# Side-chain replacements in a minibinder against a putative Se/S carrier protein-like domain

Target, a putative Se/S carrier protein-like domain-containing protein from Bacillota: MREEKFYVISFDSTHHAIKGEKILKDSGYNIRVIPTPREVTASCGLSIKFDKKDLEKVQTIIGKNELSIKGIFEIGKYEKGRLANKID

Starting minibinder, 90 residues: NRKKARRKALRKARAIIRDLKRKARRHPGDPSLLDAAAQAVSQVARELFGVPGARDAVIDGNPSGEYREIAEVAEEFIEVLREVQRQMLQ

The predicted pose of the binder on its target:
């Protein structure tokens, strides 16, 4: 049975979100800028959605580039809605 | 009604996006573009995601019906933000 989970990076500011998008895109990861999900506590209305398979690599890039993030969240889709778990 | 409210939100969001695009063309690489982009993010999000259901439809990535155009405008906005970021690398 497949779990429908995805990962979201929330940022401290729009500047950091745009910078993060560039770095991740240039590194070749399949990412998408999305509005921050309601389930995620954040200061910035933009977040980056990325695939589960890229989690470790994305975490490494964030640390290496000292990106200012609010957190990384695992988003699970369930019958009743979404649940967000901070994983960093 | 809801159709009028949606059209008004789209019109306002497009105007904000157009203004940011124009500023980026007139002042390529200007550091003030980062502040302008941050303001535009807040304003566009307020207009588009003030429409009930629109935020979740865009997050889910498969918008249909009344949310499709909102998602298209949101994508247009992301492309403008990418251009502003690209200019900062110059």
């Amino acid at each position: 049975m497949r779990e429908e989970k995805f990962y979201v990076i929330s940022f401290d500011s729009t500047h950091h979100a745009i910078k993060g998008e560039k770095i991740l895109k240039d590194s070749g990861y399949n990412i998408r800028v999305i509005p921050t999900p309601r389930e995620v506590t954040a200061s910035c209305g933009l977040s980056i959605k990325f695939d589960k398979k890229d989690l470790e690599k994305v975490q490494t890039i964030i640390g290496k580039n000292e990106l200012s993030i609010k957190g990384i969240f695992e988003i699970g889709k369930y019958e009743k809605g979404r649940l967000a778990n901070k994983i960093d | 009604n809801r159709k009028k409210a949606r059209r008004k939100a789209l019109r306002k969001a497009r105007a904000i996006i157009r203004d940011l695009k124009r500023k980026a063309r007139r002042h390529p690489g200007d550091p003030s573009l980062l502040d302008a982009a941050a303001q535009a993010v807040s304003q566009v999000a307020r207009e588009l995601f003030g429409v009930p259901g629109a935020r979740d439809a865009v997050i889910d990535g498969n918008p249909s019906g009344e949310y499709r155009e909102i998602a298209e405008v949101a994508e247009e906005f992301i492309e403008v933000l990418r251009e502003v970021q690209r200019q900062m690398l110059q």

The site combined a helical stretch of the target (T14, H15, I18, K19, E21, K25) with a strand and the loop after it (R32 to R38), along with nearby L46, K77 and R82. Binder helix 3 lay along the strand and loop, while helices 2 and 4 reached both the strand and the helical stretch. Both chains had an arginine numbered 82.

All structures here were modeled, and every effect on binding is a computed estimate that has not been tested by experiment. Each mutant was made from, and compared with, the parent sequence, meaning the best design up to that point.

## I78L

I78L, in binder helix 4, was predicted to strengthen binding greatly, and the mutant became the parent sequence. Both isoleucine and leucine rested against target V33, so the contacts alone did not explain the gain. The two are equal in size but branch at different carbons, and leucine may have fitted this hydrophobic spot more comfortably or better supported the helix.

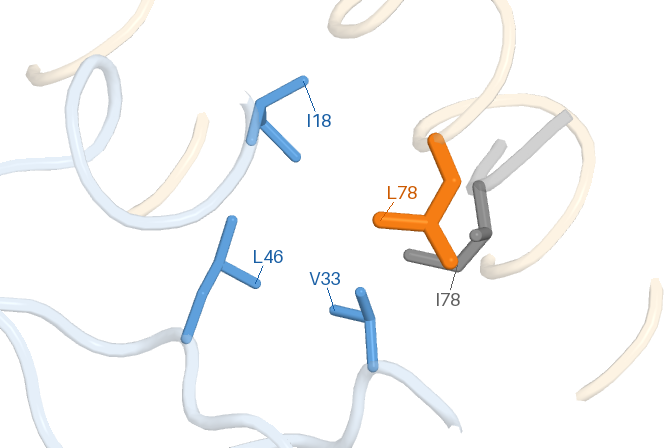
I78L beside target I18, V33 and L46, with the old side chain in gray, the new one in orange and target residues in blue. These views use one predicted model apiece and draw its polar contacts as dashes; the text follows the consensus of the predictions, so the two can differ.

## R55A

The helix 3 replacement R55A ranked far worse than the parent sequence and was dropped. The arginine had lain against target P35 and R38 and formed a hydrogen bond to the backbone of target T36, whereas alanine only grazed P35. Those interactions apparently outweighed any repulsion between the arginine and the positive charge of target R38.

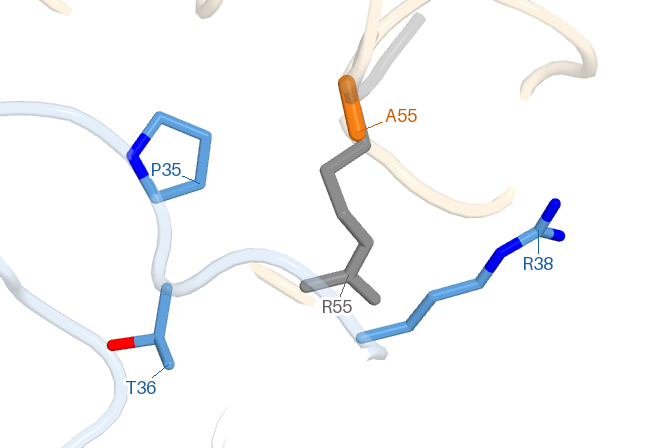
R55A with target P35, T36 and R38.

## D56E

D56E, also in helix 3, scored about level with the parent sequence, so aspartate stayed. Its salt bridge with target R82 gave way to a marginal contact in the mutant, although glutamate carries the same charge on a longer side chain. This suggested that the precise pairing at position 56 mattered little.

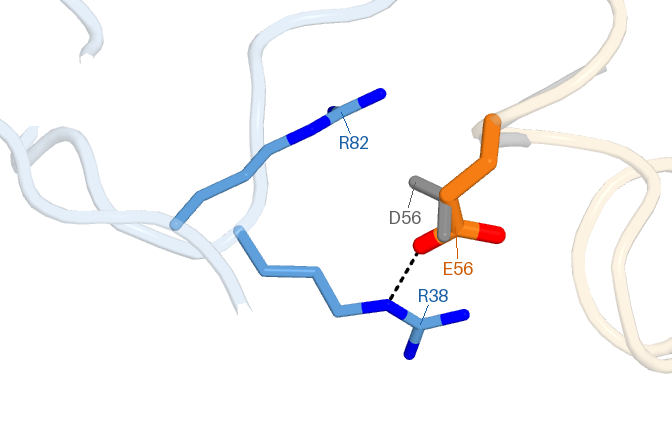
D56E with target R38 and R82.

## R55Q

With R55Q, the design underperformed in silico, and arginine was retained. Glutamine preserved the contact with target P35 and the hydrogen bond to the T36 backbone, but no longer lay against target R38. Binder Q85 also lost its contact with target K19. The penalty was smaller than for alanine, consistent with a polar side chain of intermediate length doing part of arginine's job.

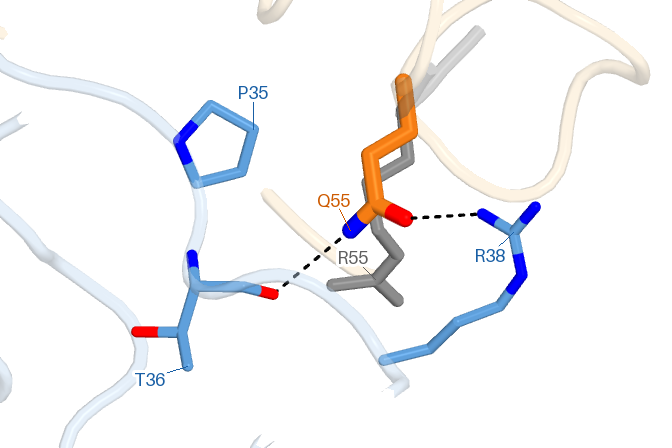
R55Q next to target P35, T36 and R38.

## R82V

R82V, in binder helix 4, scored far below the parent sequence and was not kept. The arginine had formed a salt bridge with target E21, despite the like charge of target K25 nearby. Valine leaned on target I18 instead.

Other binder residues were affected too. L34 lost contact with target H15, R55 with target R38, and V58 lost its backbone hydrogen bond to target R32. New contacts from binder I59 to target R82 and from binder D60 to target K77 did not compensate. The missing salt bridge was a likely cause, though these wider shifts may have contributed.

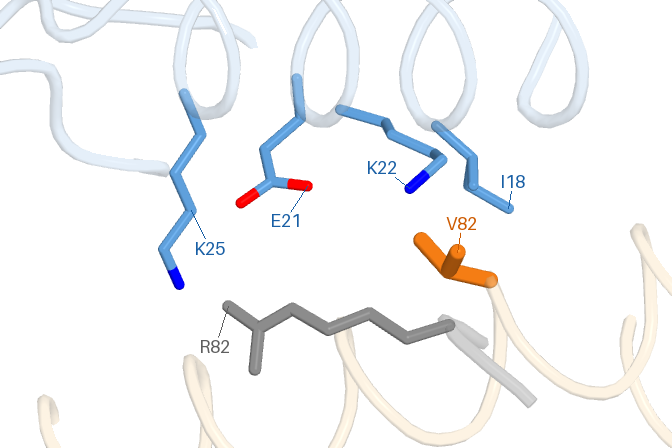
Binder R82V with target I18, E21, K22 and K25.

## A38L

The A38L replacement in helix 2 was predicted to weaken binding sharply, and the parent sequence stood. Alanine had only brushed target T14, while leucine pressed against it. Binder L34 lost its contact with target H15, and binder I59 gained one with target R82. There was probably too little room for leucine, so that its bulk shifted the way the binder sat.

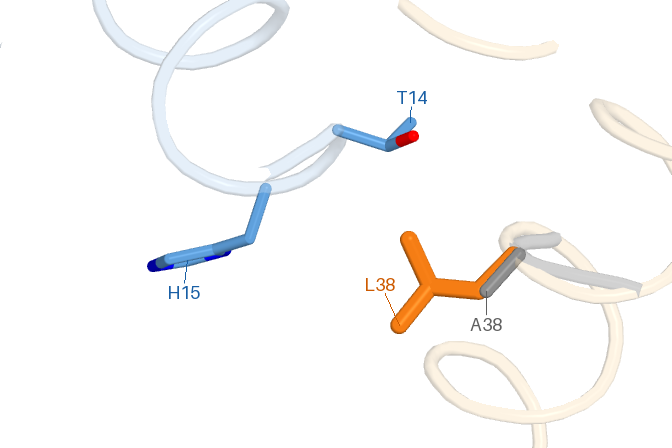
A38L near target T14 and H15, with the old binder laid onto the new pose.

## A38S

A38S made no appreciable difference to the ranking and was not carried forward. Like alanine, serine made only glancing contact with target T14. Taken with the leucine mutant, this suggested that small size mattered more than polarity at this point on helix 2.

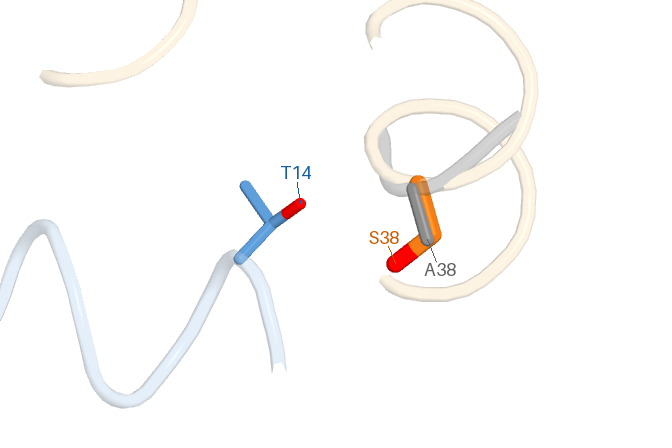
A38S beside target T14.

## R7K

In helix 1, R7K ranked alongside the parent sequence, which was left unchanged. Neither side chain made lasting contact with the target, and the replacement conserved the positive charge. A contact appeared between binder Q85 and target H15, without evident benefit.

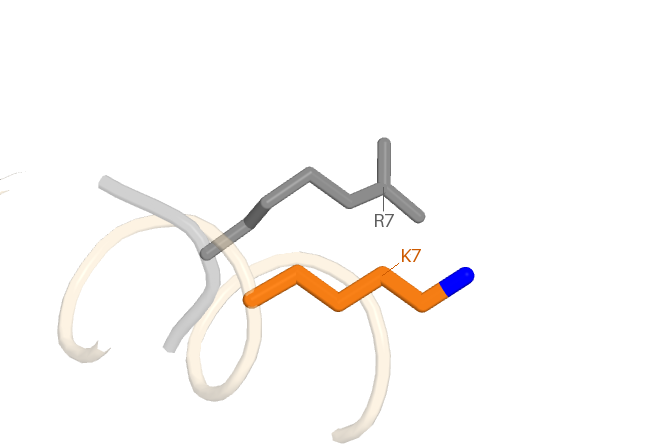
R7K, with no target residue close enough to be drawn.

## M88Q

M88Q, near the end of helix 4, left predicted binding essentially unchanged and was not adopted. Methionine had just reached target H15, and glutamine had no steady partner. Elsewhere, binder I59 gained a contact with target R82. The methionine seemed too peripheral for its hydrophobic character to count for much.

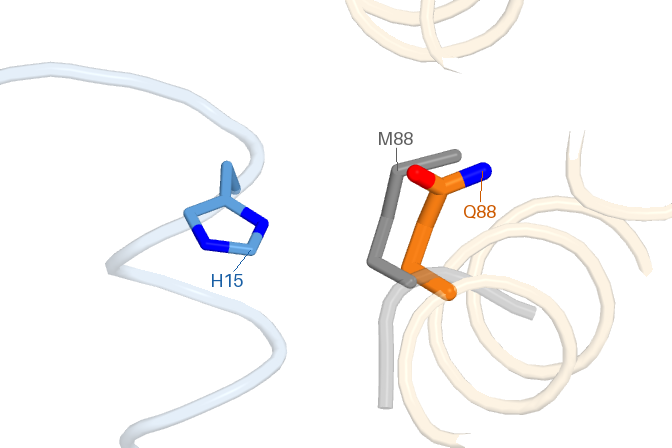
M88Q with target H15.

## L34M

The L34M mutant performed about as well in silico as the parent sequence, so leucine remained in helix 2. Leucine had rested on target H15, and the more flexible methionine reached both T14 and H15. Binder Q85 exchanged its contact with target K19 for one with H15, including a hydrogen bond to that residue's backbone. Added contact in this area thus brought no clear predicted gain.

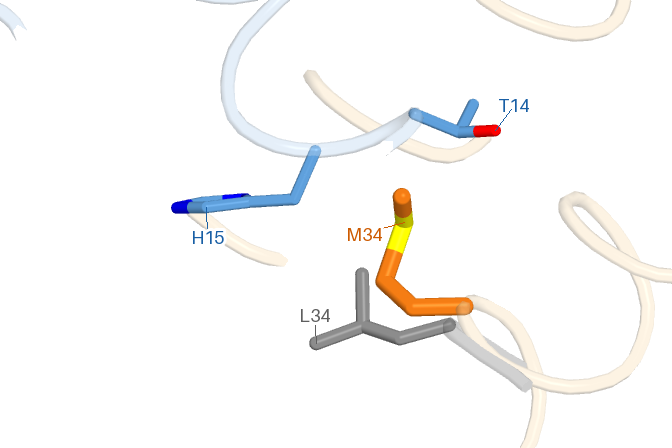
L34M alongside target T14 and H15.

## R82L

R82L on the binder ranked far worse and was discarded. The parent's arginine had paired with target E21, but the mutant could not be placed reliably on the target, so its contacts could not be read. Leucine suits a helix better than valine does, yet both fared badly, which pointed to a need for arginine's charge or reach.

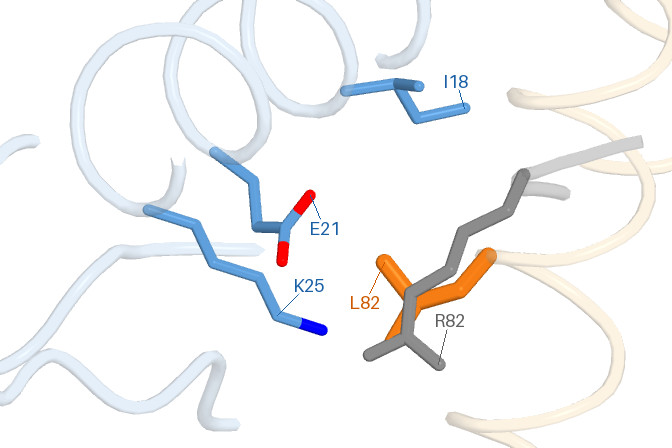
Binder R82L with target I18, E21 and K25.

## L78Q

L78Q was predicted to weaken binding severely, and leucine kept its place in helix 4. Leucine had sat against target V33, whereas modeling gave no dependable arrangement for the glutamine mutant. Burying an amide against a hydrophobic surface is generally costly. Together with the isoleucine result, this suggested that position 78 was sensitive to both polarity and shape.

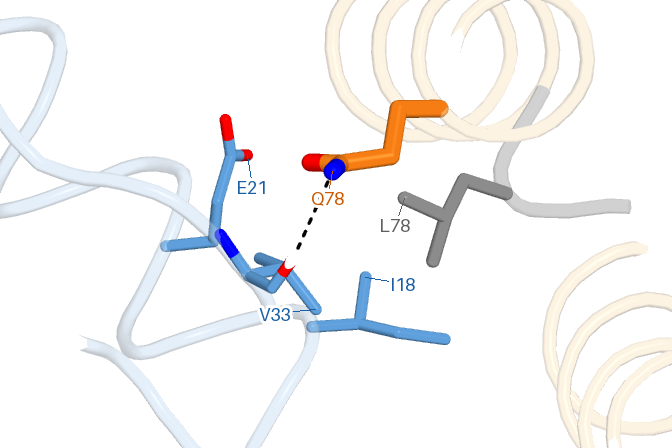
L78Q with target I18, E21 and V33.

## I59V

The helix 3 replacement I59V scored below the parent sequence and was set aside. Isoleucine had nestled among target F6, I34, P35 and P37, with backbone hydrogen bonds to target R32 and K49. Valine kept those bonds and most of the packing, but lost P37 and touched target R82, as did binder D56. Being one carbon smaller, it probably filled this hydrophobic patch less completely.

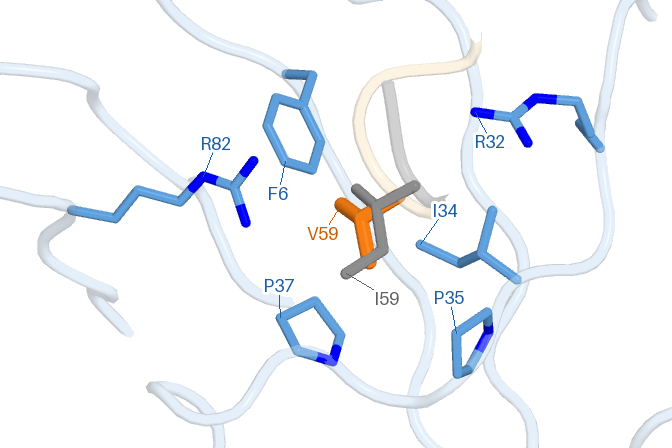
I59V among target F6, R32, I34, P35, P37 and R82.

## A5K

A5K scored much the same as the parent sequence and was not retained. Neither alanine nor lysine engaged the target steadily from this helix 1 position. The added positive charge presumably lay too far from the interface to matter.

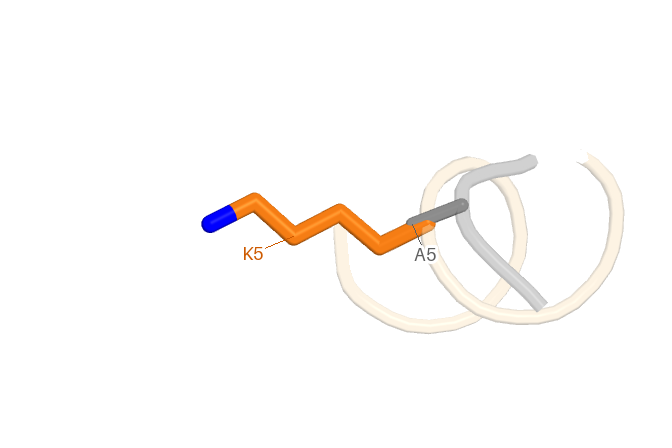
A5K, with no target residue near enough to be shown.

## D60S

With D60S in helix 3, the design underperformed by a wide margin in silico, and aspartate was kept. In the parent sequence it formed a salt bridge with target R82, while the serine mutant yielded no trustworthy model of the complex. Removing a negative charge that faced a basic part of the target was the likely cause. D56E, by comparison, had loosened a salt bridge to the same arginine while preserving the charge.

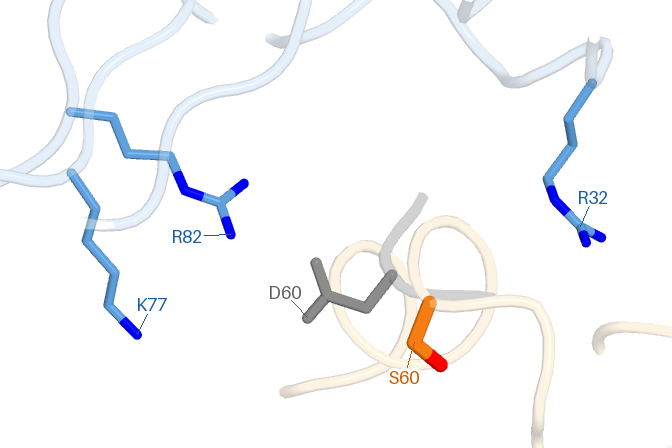
D60S with target R32, K77 and R82.

## A74W

A74W, in helix 4, outperformed the parent sequence in silico and was carried forward together with I78L. Alanine had made no steady contact with the target, whereas tryptophan reached target I34, P35 and L46. Its large ring plausibly covered hydrophobic surface that alanine had left unused. The gain came even though binder L34 lost its contact with target H15, suggesting that this contact was dispensable.

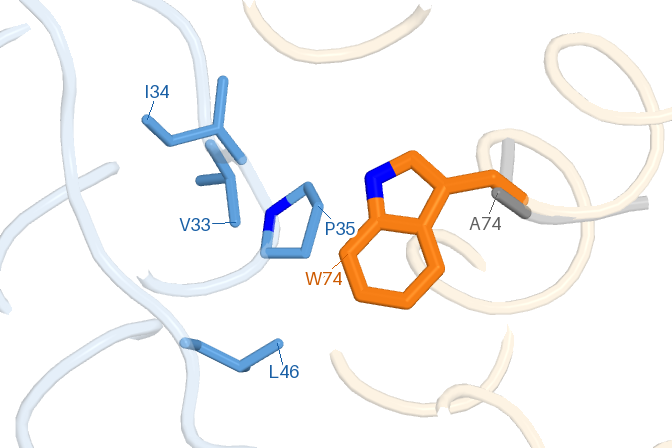
A74W with target V33, I34, P35 and L46.

## L81Q

L81Q, further along helix 4, ranked about even with the new parent sequence and was not taken up. Leucine had contacted target T14 and I18, and glutamine kept only I18. The same exchange had been very costly at position 78, so position 81 appeared much more tolerant of a polar group.

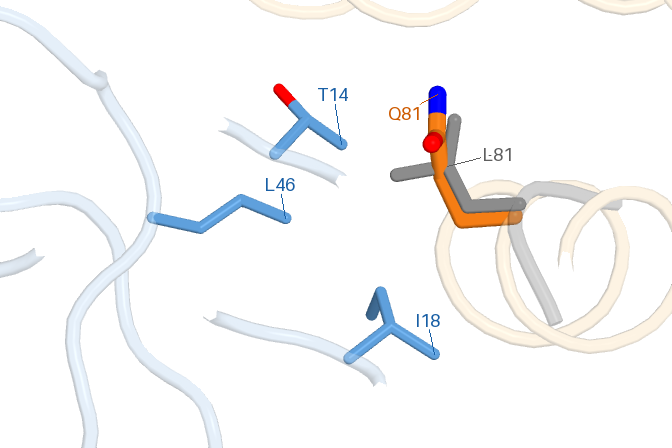
L81Q near target T14, I18 and L46.

## I78L/A74W

The best design overall was I78L/A74W, which ranked far better than the starting minibinder and had a confidently predicted interface.

Final sequence: NRKKARRKALRKARAIIRDLKRKARRHPGDPSLLDAAAQAVSQVARELFGVPGARDAVIDGNPSGEYREIAEVWEEFLEVLREVQRQMLQ

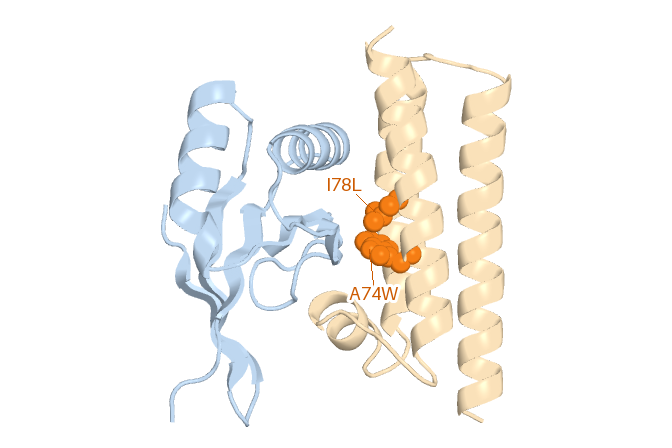
The whole I78L/A74W complex, with the target in pale blue, the binder in pale orange and the side chains that differ from the start as orange spheres.

The predictions favored well-fitted hydrophobic side chains over target V33 to P37 and neighboring F6 and L46. On the binder, that meant leucine at 78, a large aromatic such as tryptophan at 74, and isoleucine over valine at 59. Backbone hydrogen bonds from binder V58 and I59 accompanied this core, as did packing by V41 and F49, two positions that were never varied.

Around the core, the models favored three charged binder residues: R55 reaching the target loop at T36 and R38, D60 facing target K77 and R82, and R82 pairing with target E21. Binder position 38, beside target T14, was best kept small. Binder positions 5, 7, 34, 56, 81 and 88 each tolerated the one replacement tried, without a clear gain.

The predictions argued against bulk at binder position 38, shorter side chains at 55 or 59, loss of the acid at 60, glutamine or isoleucine at 78, and a hydrophobic residue in place of the arginine at 82.